Side-chain edits to a minibinder against a DUF4142 domain-containing protein

The binder covers a helical surface toward the C-terminal end of its target, a DUF4142 domain-containing protein from Streptosporangiaceae. The surface mixes charged and polar side chains with small or nonpolar ones, and the 94-residue minibinder lays two helices across it. Every structure and every effect on binding described here comes from computation, and nothing has been measured.

Target sequence: MSPRVPFAEVTTAAAIVLPVLAGGSPAAARLDASERDRTFLIQAHQDDLGGIAAGKLARDRGQDPDVRSIGSTMVADHSELDTVVKSTANALGVSLPSEPSAEQKAGRDRLNGLSGTTFDRAWVEAMIQDHHTALELGAREVQQGSSKQVKDLARSSAPVIRNHLNRLLQAQRRLNAAG

Starting binder sequence: RKLSRKTLRRRKIRRRILDEIMDQIDDLFDKAQEKFKKRKKKDDDDDDDDDDDDDDDDEEDDKVWAKILKLQPEYTKLQRENLELEEEEEEEEE

The predicted pose of the binder on its target:
Amino acid sequence: MSPRVPFAEVTTAAAIVLPVLAGGSPAAARLDASERDRTFLIQAHQDDLGGIAAGKLARDRGQDPDVRSIGSTMVADHSELDTVVKSTANALGVSLPSEPSAEQKAGRDRLNGLSGTTFDRAWVEAMIQDHHTALELGAREVQQGSSKQVKDLARSSAPVIRNHLNRLLQAQRRLNAAG
Amino acid sequence: RKLSRKTLRRRKIRRRILDEIMDQIDDLFDKAQEKFKKRKKKDDDDDDDDDDDDDDDDEEDDKVWAKILKLQPEYTKLQRENLELEEEEEEEEE
Repeated sequence: MSPRVPFAEVTTAAAIVLPVLAGGSPAAARLDASERDRTFLIQAHQDDLGGIAAGKLARDRGQDPDVRSIGSTMVADHSELDTVVKSTANALGVSLPSEPSAEQKAGRDRLNGLSGTTFDRAWVEAMIQDHHTALELGAREVQQGSSKQVKDLARSSAPVIRNHLNRLLQAQRRLNAAG
Repeated sequence: RKLSRKTLRRRKIRRRILDEIMDQIDDLFDKAQEKFKKRKKKDDDDDDDDDDDDDDDDEEDDKVWAKILKLQPEYTKLQRENLELEEEEEEEEE
């Protein structure tokens, strides 16, 4: 084994090493997504499913026009983000859950019991917290992830999530001032 | 539902502090996004890709993301605490 050729493949000259390379299952398994990358993909997918459901709820039931408009934007944007999350997870062999988390479902059920301005304020507050959590998830992936593809997905998702968050904060100020 | 003037002023001060922290976080995300766009554009244009070492600067990108990772959770915690205080203030208005 020449120390000069770590991955350079000229080490294939080490025919003795060929069986190890051909059977290098442990090394190939280590090149898959890291635990951080898997956590990001799983949680981002559930956030997108939850964001689509929450967006539909606001689009259809929000009293405030900005709440309805933000909801519509969230449906479209989280659908687009989720397409890339699913494609990335598939490329890396990461299985994704089929439903939002139990906590996300419980949050939606609580919002379903509300109407009017009470719905608008509770929805905006919940979505602000969700989007802060999503930005933290992405930042952790960029700093601690292993896969360039997953890190770049986190980087490209951040401005979309920030745009939602900024609009939600503006709506919250307006709703609180009116009340 | 009607809060005293003193309570409203304290609430307004807390909200202003939170807004200033969020503005700092927004500036950091803008920096990070500009660097990401420049890197993607460079990768597309000229594929003279020496790649390996040129994540150039990268130390700066890492510093920006490290600040985001520090500030965003702190903002989230402070916002939760502020919401709890606002709830307590409304309960005391009886």

In the starting model, the binder's first helix places F29 against target L135, A158 and R162. Binder D26 and D30 form salt bridges with target R162, and binder D19 forms one with target R173. The second helix runs from target R155 and Q143 past H132 to E125. Each trial edits the binder and is compared with the running best, which at first is the starting design.

Trial 1. F36->R scores level with the running best. In the first helix, the phenylalanine rests against target D152, R155 and S156, whereas the arginine reaches only S156. A positive side chain could in principle pair with D152, but no such salt bridge appears in this model. Losing the ring has little apparent cost, and the edit is not kept.

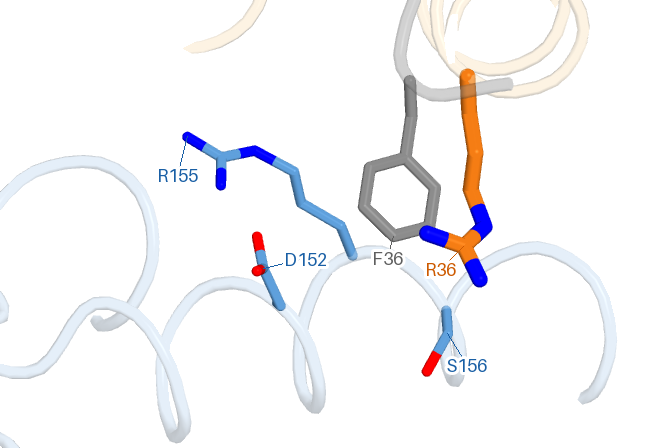
F36->R beside target D152, R155 and S156, with the old side chain in gray, the new one in orange and target residues in blue. These views use one predicted model apiece and draw its polar contacts as dashes; the discussion ignores those that don't recur across predictions.

Trial 2. D61->N leaves predicted binding essentially unchanged. The aspartate, in the second helix, forms a salt bridge with target R155. Asparagine has nearly the same shape but no charge, and it only grazes that arginine. The ion pair seems to add little, perhaps because water competes well for both charges. D61 stays.

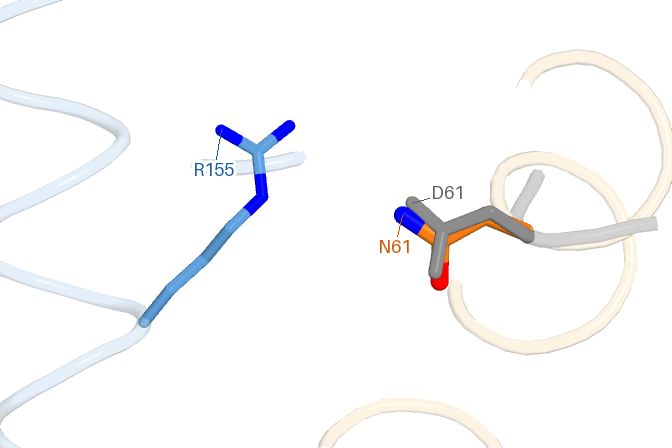
D61->N beside target R155.

Trial 3. W65->F + L69->F scores far below the running best. The original residues sit a turn apart on the second helix, with W65 lying on target A139, V142 and Q143, and L69 on A139, R140 and Q143. The variant has no reliably predicted placement on the target, so its contacts cannot be read. Phenylalanine is smaller than tryptophan and bulkier and stiffer than leucine, so the pair may fit this patch poorly despite remaining hydrophobic. The trial cannot separate the two edits, and both are dropped.

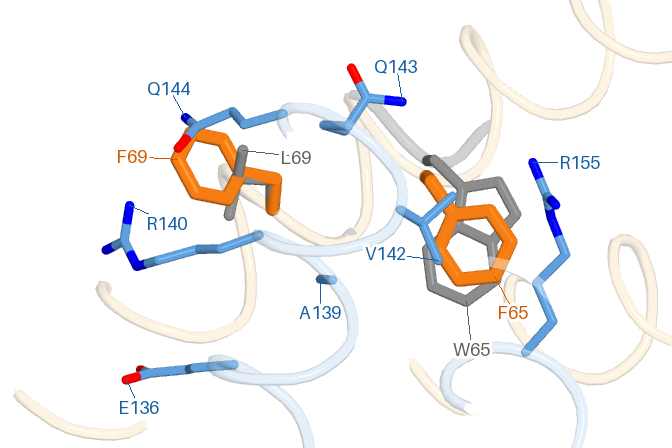
W65->F + L69->F, overlaid on the earlier design's pose, with target A139, R140, V142 and Q143.

Trial 4. With F36->L + R39->H, predicted binding stays about where it is. Leucine only brushes target R155 and S156, giving up the ring's contact with D152. Binder R39 lies close to target K148, a pairing of like charges, and histidine makes no lasting contact there. Elsewhere, the salt bridge from binder D19 to target R173 disappears. Relief of repulsion may offset these losses, or each change may simply be minor. Neither edit is carried forward.

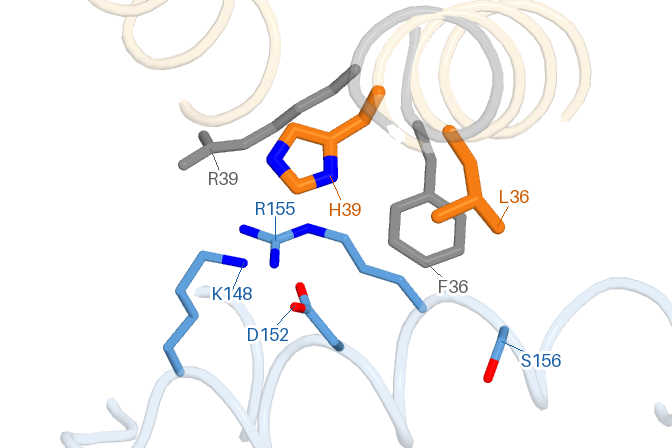
F36->L + R39->H near target K148, D152, R155 and S156.

Trial 5. Q33->E is predicted to strengthen binding. This first-helix residue lies against target P159 both before and after, so its contacts do not explain the gain. Glutamate keeps the shape of glutamine and adds a negative charge, which may suit a stretch of target bearing R155 and R162, although it forms no salt bridge with either. The design with E33 becomes the running best.

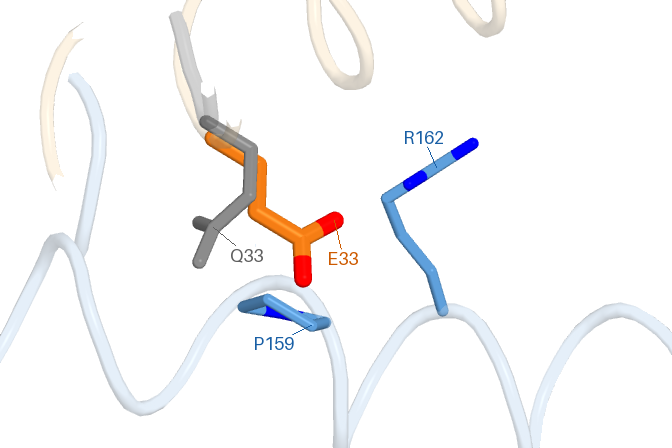
Q33->E near target P159 and R162, with the old binder overlaid on the new pose.

Trial 6. A66->Q + Q72->L scores on a par with the running best. Both positions are in the second helix, and position 66 only skims target Q143 as either alanine or glutamine. Q72 hydrogen-bonds to target H132 and leans on L135 and E136. Leucine cannot make the hydrogen bond but keeps the other contacts, and its nonpolar tip is a reasonable partner for L135. The exchange may be an even one, and neither edit is retained.

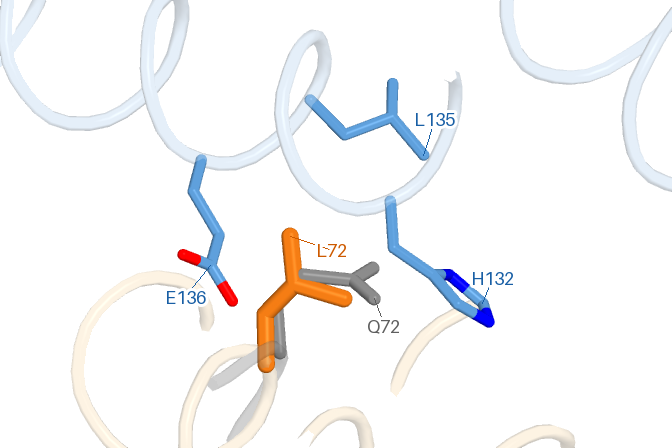
Q72->L beside target H132, L135 and E136.

Trial 7. R1->L + W65->M is predicted to weaken binding greatly. R1 sits in a loop at the start of the binder and has no stable contact with the target, while W65 in the running best touches target A139, V142, Q143 and R155. The variant cannot be placed on the target with confidence. A flexible methionine offers much less flat surface than an indole ring, so position 65 is the likelier cause. Trial 3 points the same way, though neither trial changes W65 alone. Both edits are discarded.

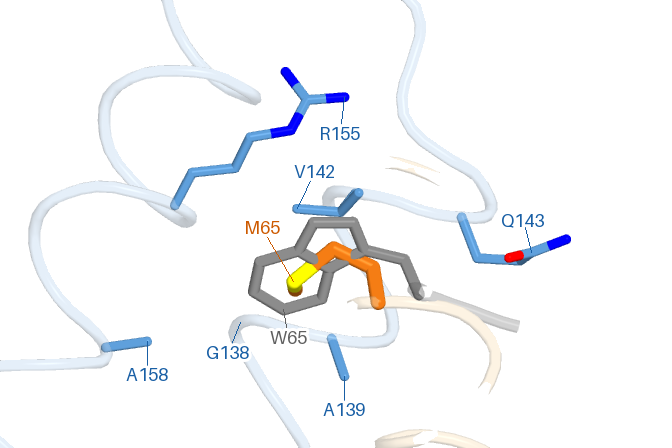
W65->M among target A139, V142, Q143 and R155.

Trial 8. F36->L makes no clear difference to predicted binding. The leucine stays against target R155 and S156 but does not reach D152, and the binder shifts on the target. Together with trials 1 and 4, this suggests that position 36 does not depend on an aromatic ring. F36 remains in the running best.

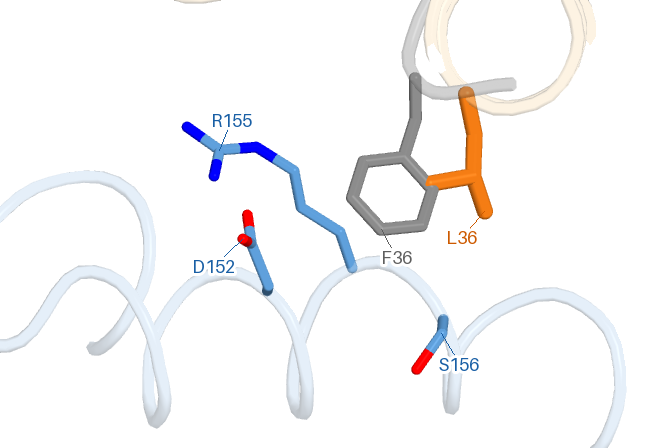
F36->L beside target D152, R155 and S156.

Trial 9. R39->L scores much the same as the running best. In that design, the arginine forms a salt bridge with target D152 but also sits near the positive R155. Leucine makes no persistent contact with the target. An attraction and a repulsion vanish together, which may be why the net effect is negligible. The edit is not kept.

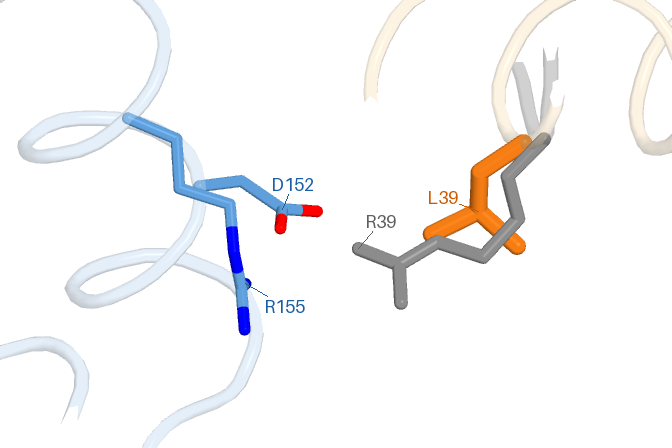
R39->L near target D152 and R155.

Trial 10. E33->Y + F36->R falls far below the running best. Tyrosine lies on target P159, as glutamate does. R36 gains a salt bridge with target D152, loses the contact with S156 and brings its charge close to R155. Together the edits make this part of the first helix more positive, which may sit badly opposite the target's arginines. F36->R alone is neutral in trial 1, so suspicion falls on the tyrosine or on the combination, but that earlier trial has glutamine at position 33. Neither edit goes forward.

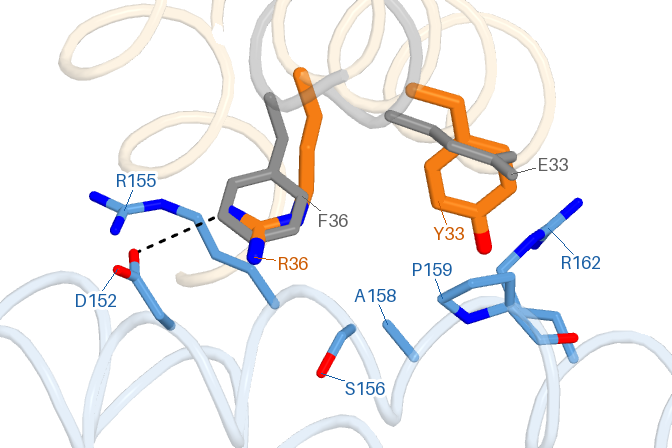
E33->Y + F36->R with target D152, R155, S156, P159 and R162.

Trial 11. Predicted binding hardly moves with D26->N. The first-helix aspartate has a salt bridge and a backbone hydrogen bond with target R162, whereas the asparagine only lightly touches R162 and N166. Elsewhere, binder R80 gains a hydrogen bond to target Q129. That gain may compensate, or binder D30 may be a sufficient partner for R162. The running best keeps D26.

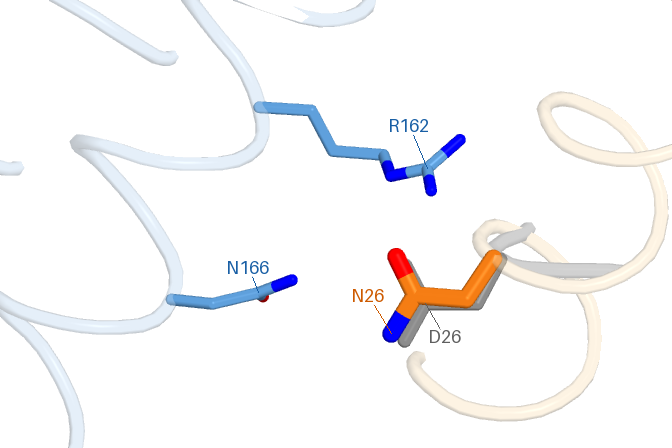
D26->N beside target R162 and N166.

Trial 12. L69->I scores below the running best. Isoleucine still meets target A139 and R140 but loses leucine's contact with Q143. The two side chains are the same size, but isoleucine branches closer to the backbone and is somewhat less favorable in a helix. Shape therefore appears to matter here as well as hydrophobicity. L69 stays.

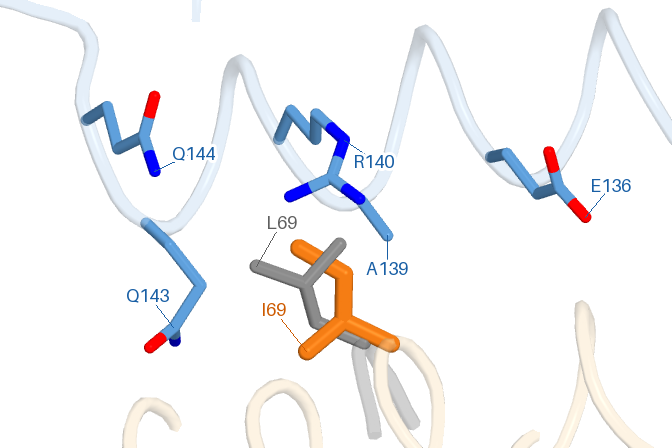
L69->I beside target A139, R140 and Q143.

Trial 13. For A66->P, the prediction is much weaker binding. Proline presses on target Q143, which alanine only skims, but the neighboring binder W65 loses its contact with target R155. Proline lacks the backbone NH that a helix uses for hydrogen bonding, so it probably distorts the segment that positions the tryptophan. Glutamine's apparent harmlessness here in trial 6 also points to a backbone effect. The edit is dropped.

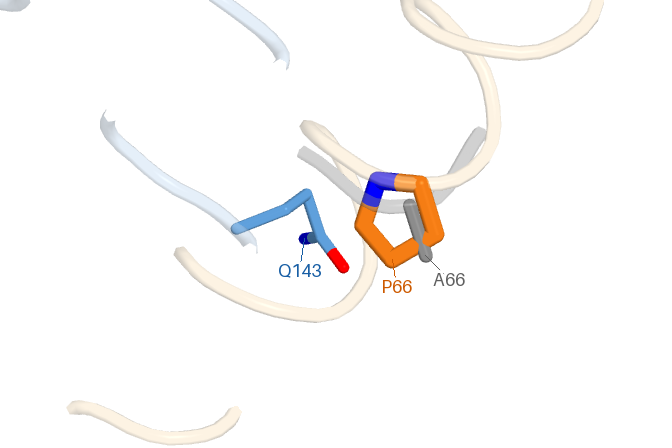
A66->P beside target Q143.

Trial 14. D62->P scores far below the running best. D62, early in the second helix, makes a backbone hydrogen bond with target Q143, and proline keeps only a glancing contact. Farther along the helix, binder Q72 comes away from target L135. The rigid ring may alter how the whole helix is seated, which would account for a change so far from the edit. D62 is retained.

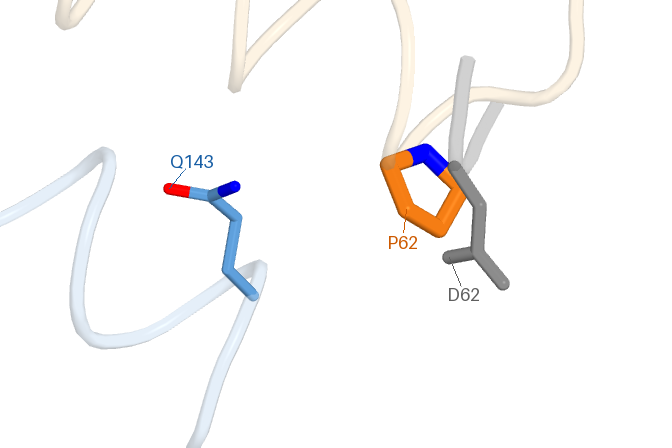
D62->P beside target Q143.

Trial 15. E81->R has no appreciable effect on predicted binding. The second-helix glutamate lies near target E9, a like charge outside the main helical site. Arginine removes that pairing but finds no steady partner of its own. The repulsion is probably too weak or too transient to matter, and the edit is not kept.

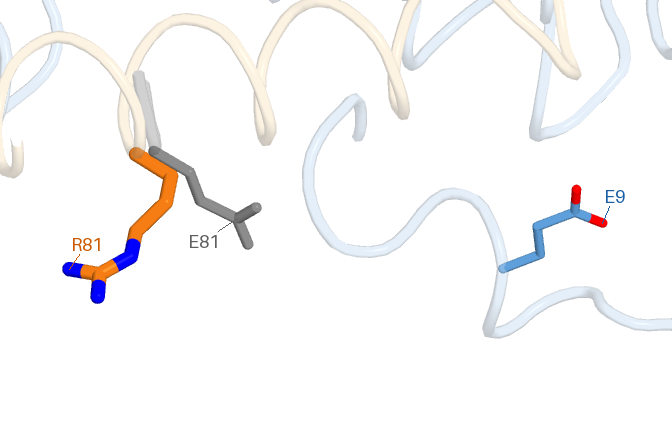
E81->R near target E9.

Trial 16. T76->R scores above the running best. The short threonine, in the second helix, rests only on target H132. Arginine keeps that contact, hydrogen-bonds to Q129 and T133, and forms a salt bridge with E136. Its length and its several hydrogen-bond donors seem well matched to this polar, partly acidic patch. The binder also shifts, bringing its D43 into a salt bridge with target K148 and its Y75 onto target L169, while its R15 approaches the like-charged R173. Some of the gain may come from this new seating. R76 joins E33 in the running best.

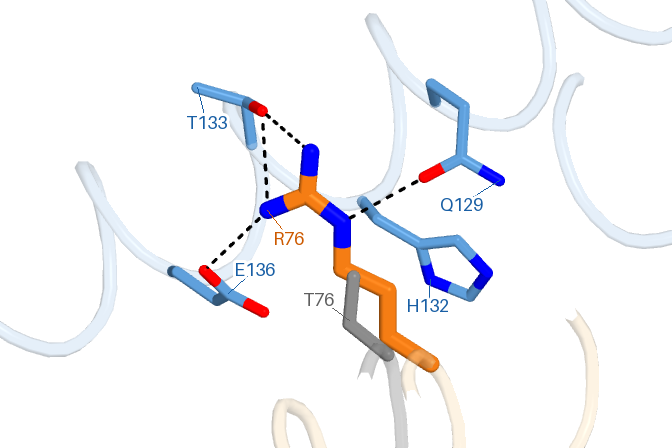
T76->R among target Q129, H132, T133 and E136.

Trial 17. D26->N + Q72->L is predicted to strengthen binding. N26 exchanges the salt bridge with target R162 for hydrogen bonds to R162 and N166, including one involving the backbone. L72 gives up glutamine's contacts with target H132 and E136 and rests on L135 alone. Neither edit brings a gain in its earlier appearance, in trials 11 and 6. With R76 now engaging H132 and E136, a polar residue at 72 may be redundant, and the shifted binder may suit the asparagine better. The credit cannot be divided, and both edits are kept.

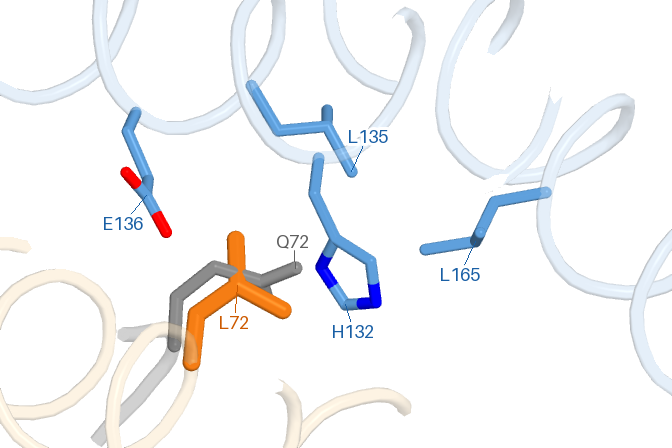
Q72->L with target H132, L135, E136 and L165.

The best design overall is the one from trial 17, carrying D26->N + Q33->E + Q72->L + T76->R. It scores far above the starting design, and its interface is predicted with confidence.

Final binder sequence: RKLSRKTLRRRKIRRRILDEIMDQINDLFDKAEEKFKKRKKKDDDDDDDDDDDDDDDDEEDDKVWAKILKLLPEYRKLQRENLELEEEEEEEEE

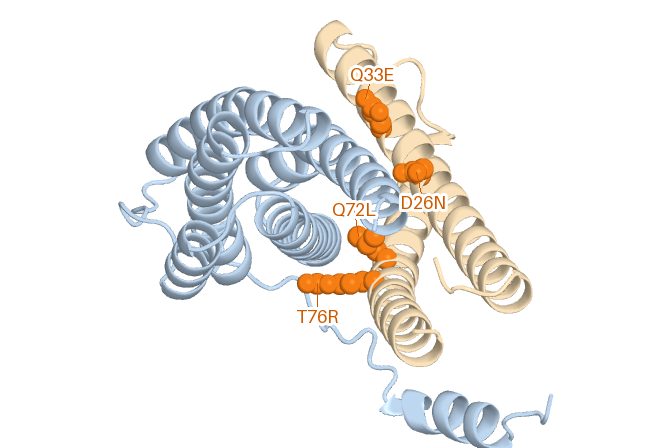
The whole final complex, with the target in pale blue, the binder in pale orange and the side chains that differ from the start as orange spheres.

Against this target, the predictions favor a binder with nonpolar packing at the center and well-placed polar groups around it. On the second helix, they favor tryptophan at 65 over target A139, V142 and Q143, although it is only ever replaced alongside another edit, and leucine at 69 over A139 and R140. Position 76 does better with a long, positive arginine that reaches target Q129, T133 and E136. On the first helix, glutamate is favored at 33, beside target P159. Once R76 is present, the predictions also favor the pairing of an amide at 26, facing target R162 and N166, with a leucine at 72, facing L135. Binder F29 and D30 sit in the final interface but are untested.

The single changes tried at binder positions 36, 39, 61 and 81 make little predicted difference, even where they remove a salt bridge or a close pair of like charges. The predictions argue against proline at 62 or 66, isoleucine at 69, combinations that replace W65 with something smaller, and tyrosine at 33 together with arginine at 36.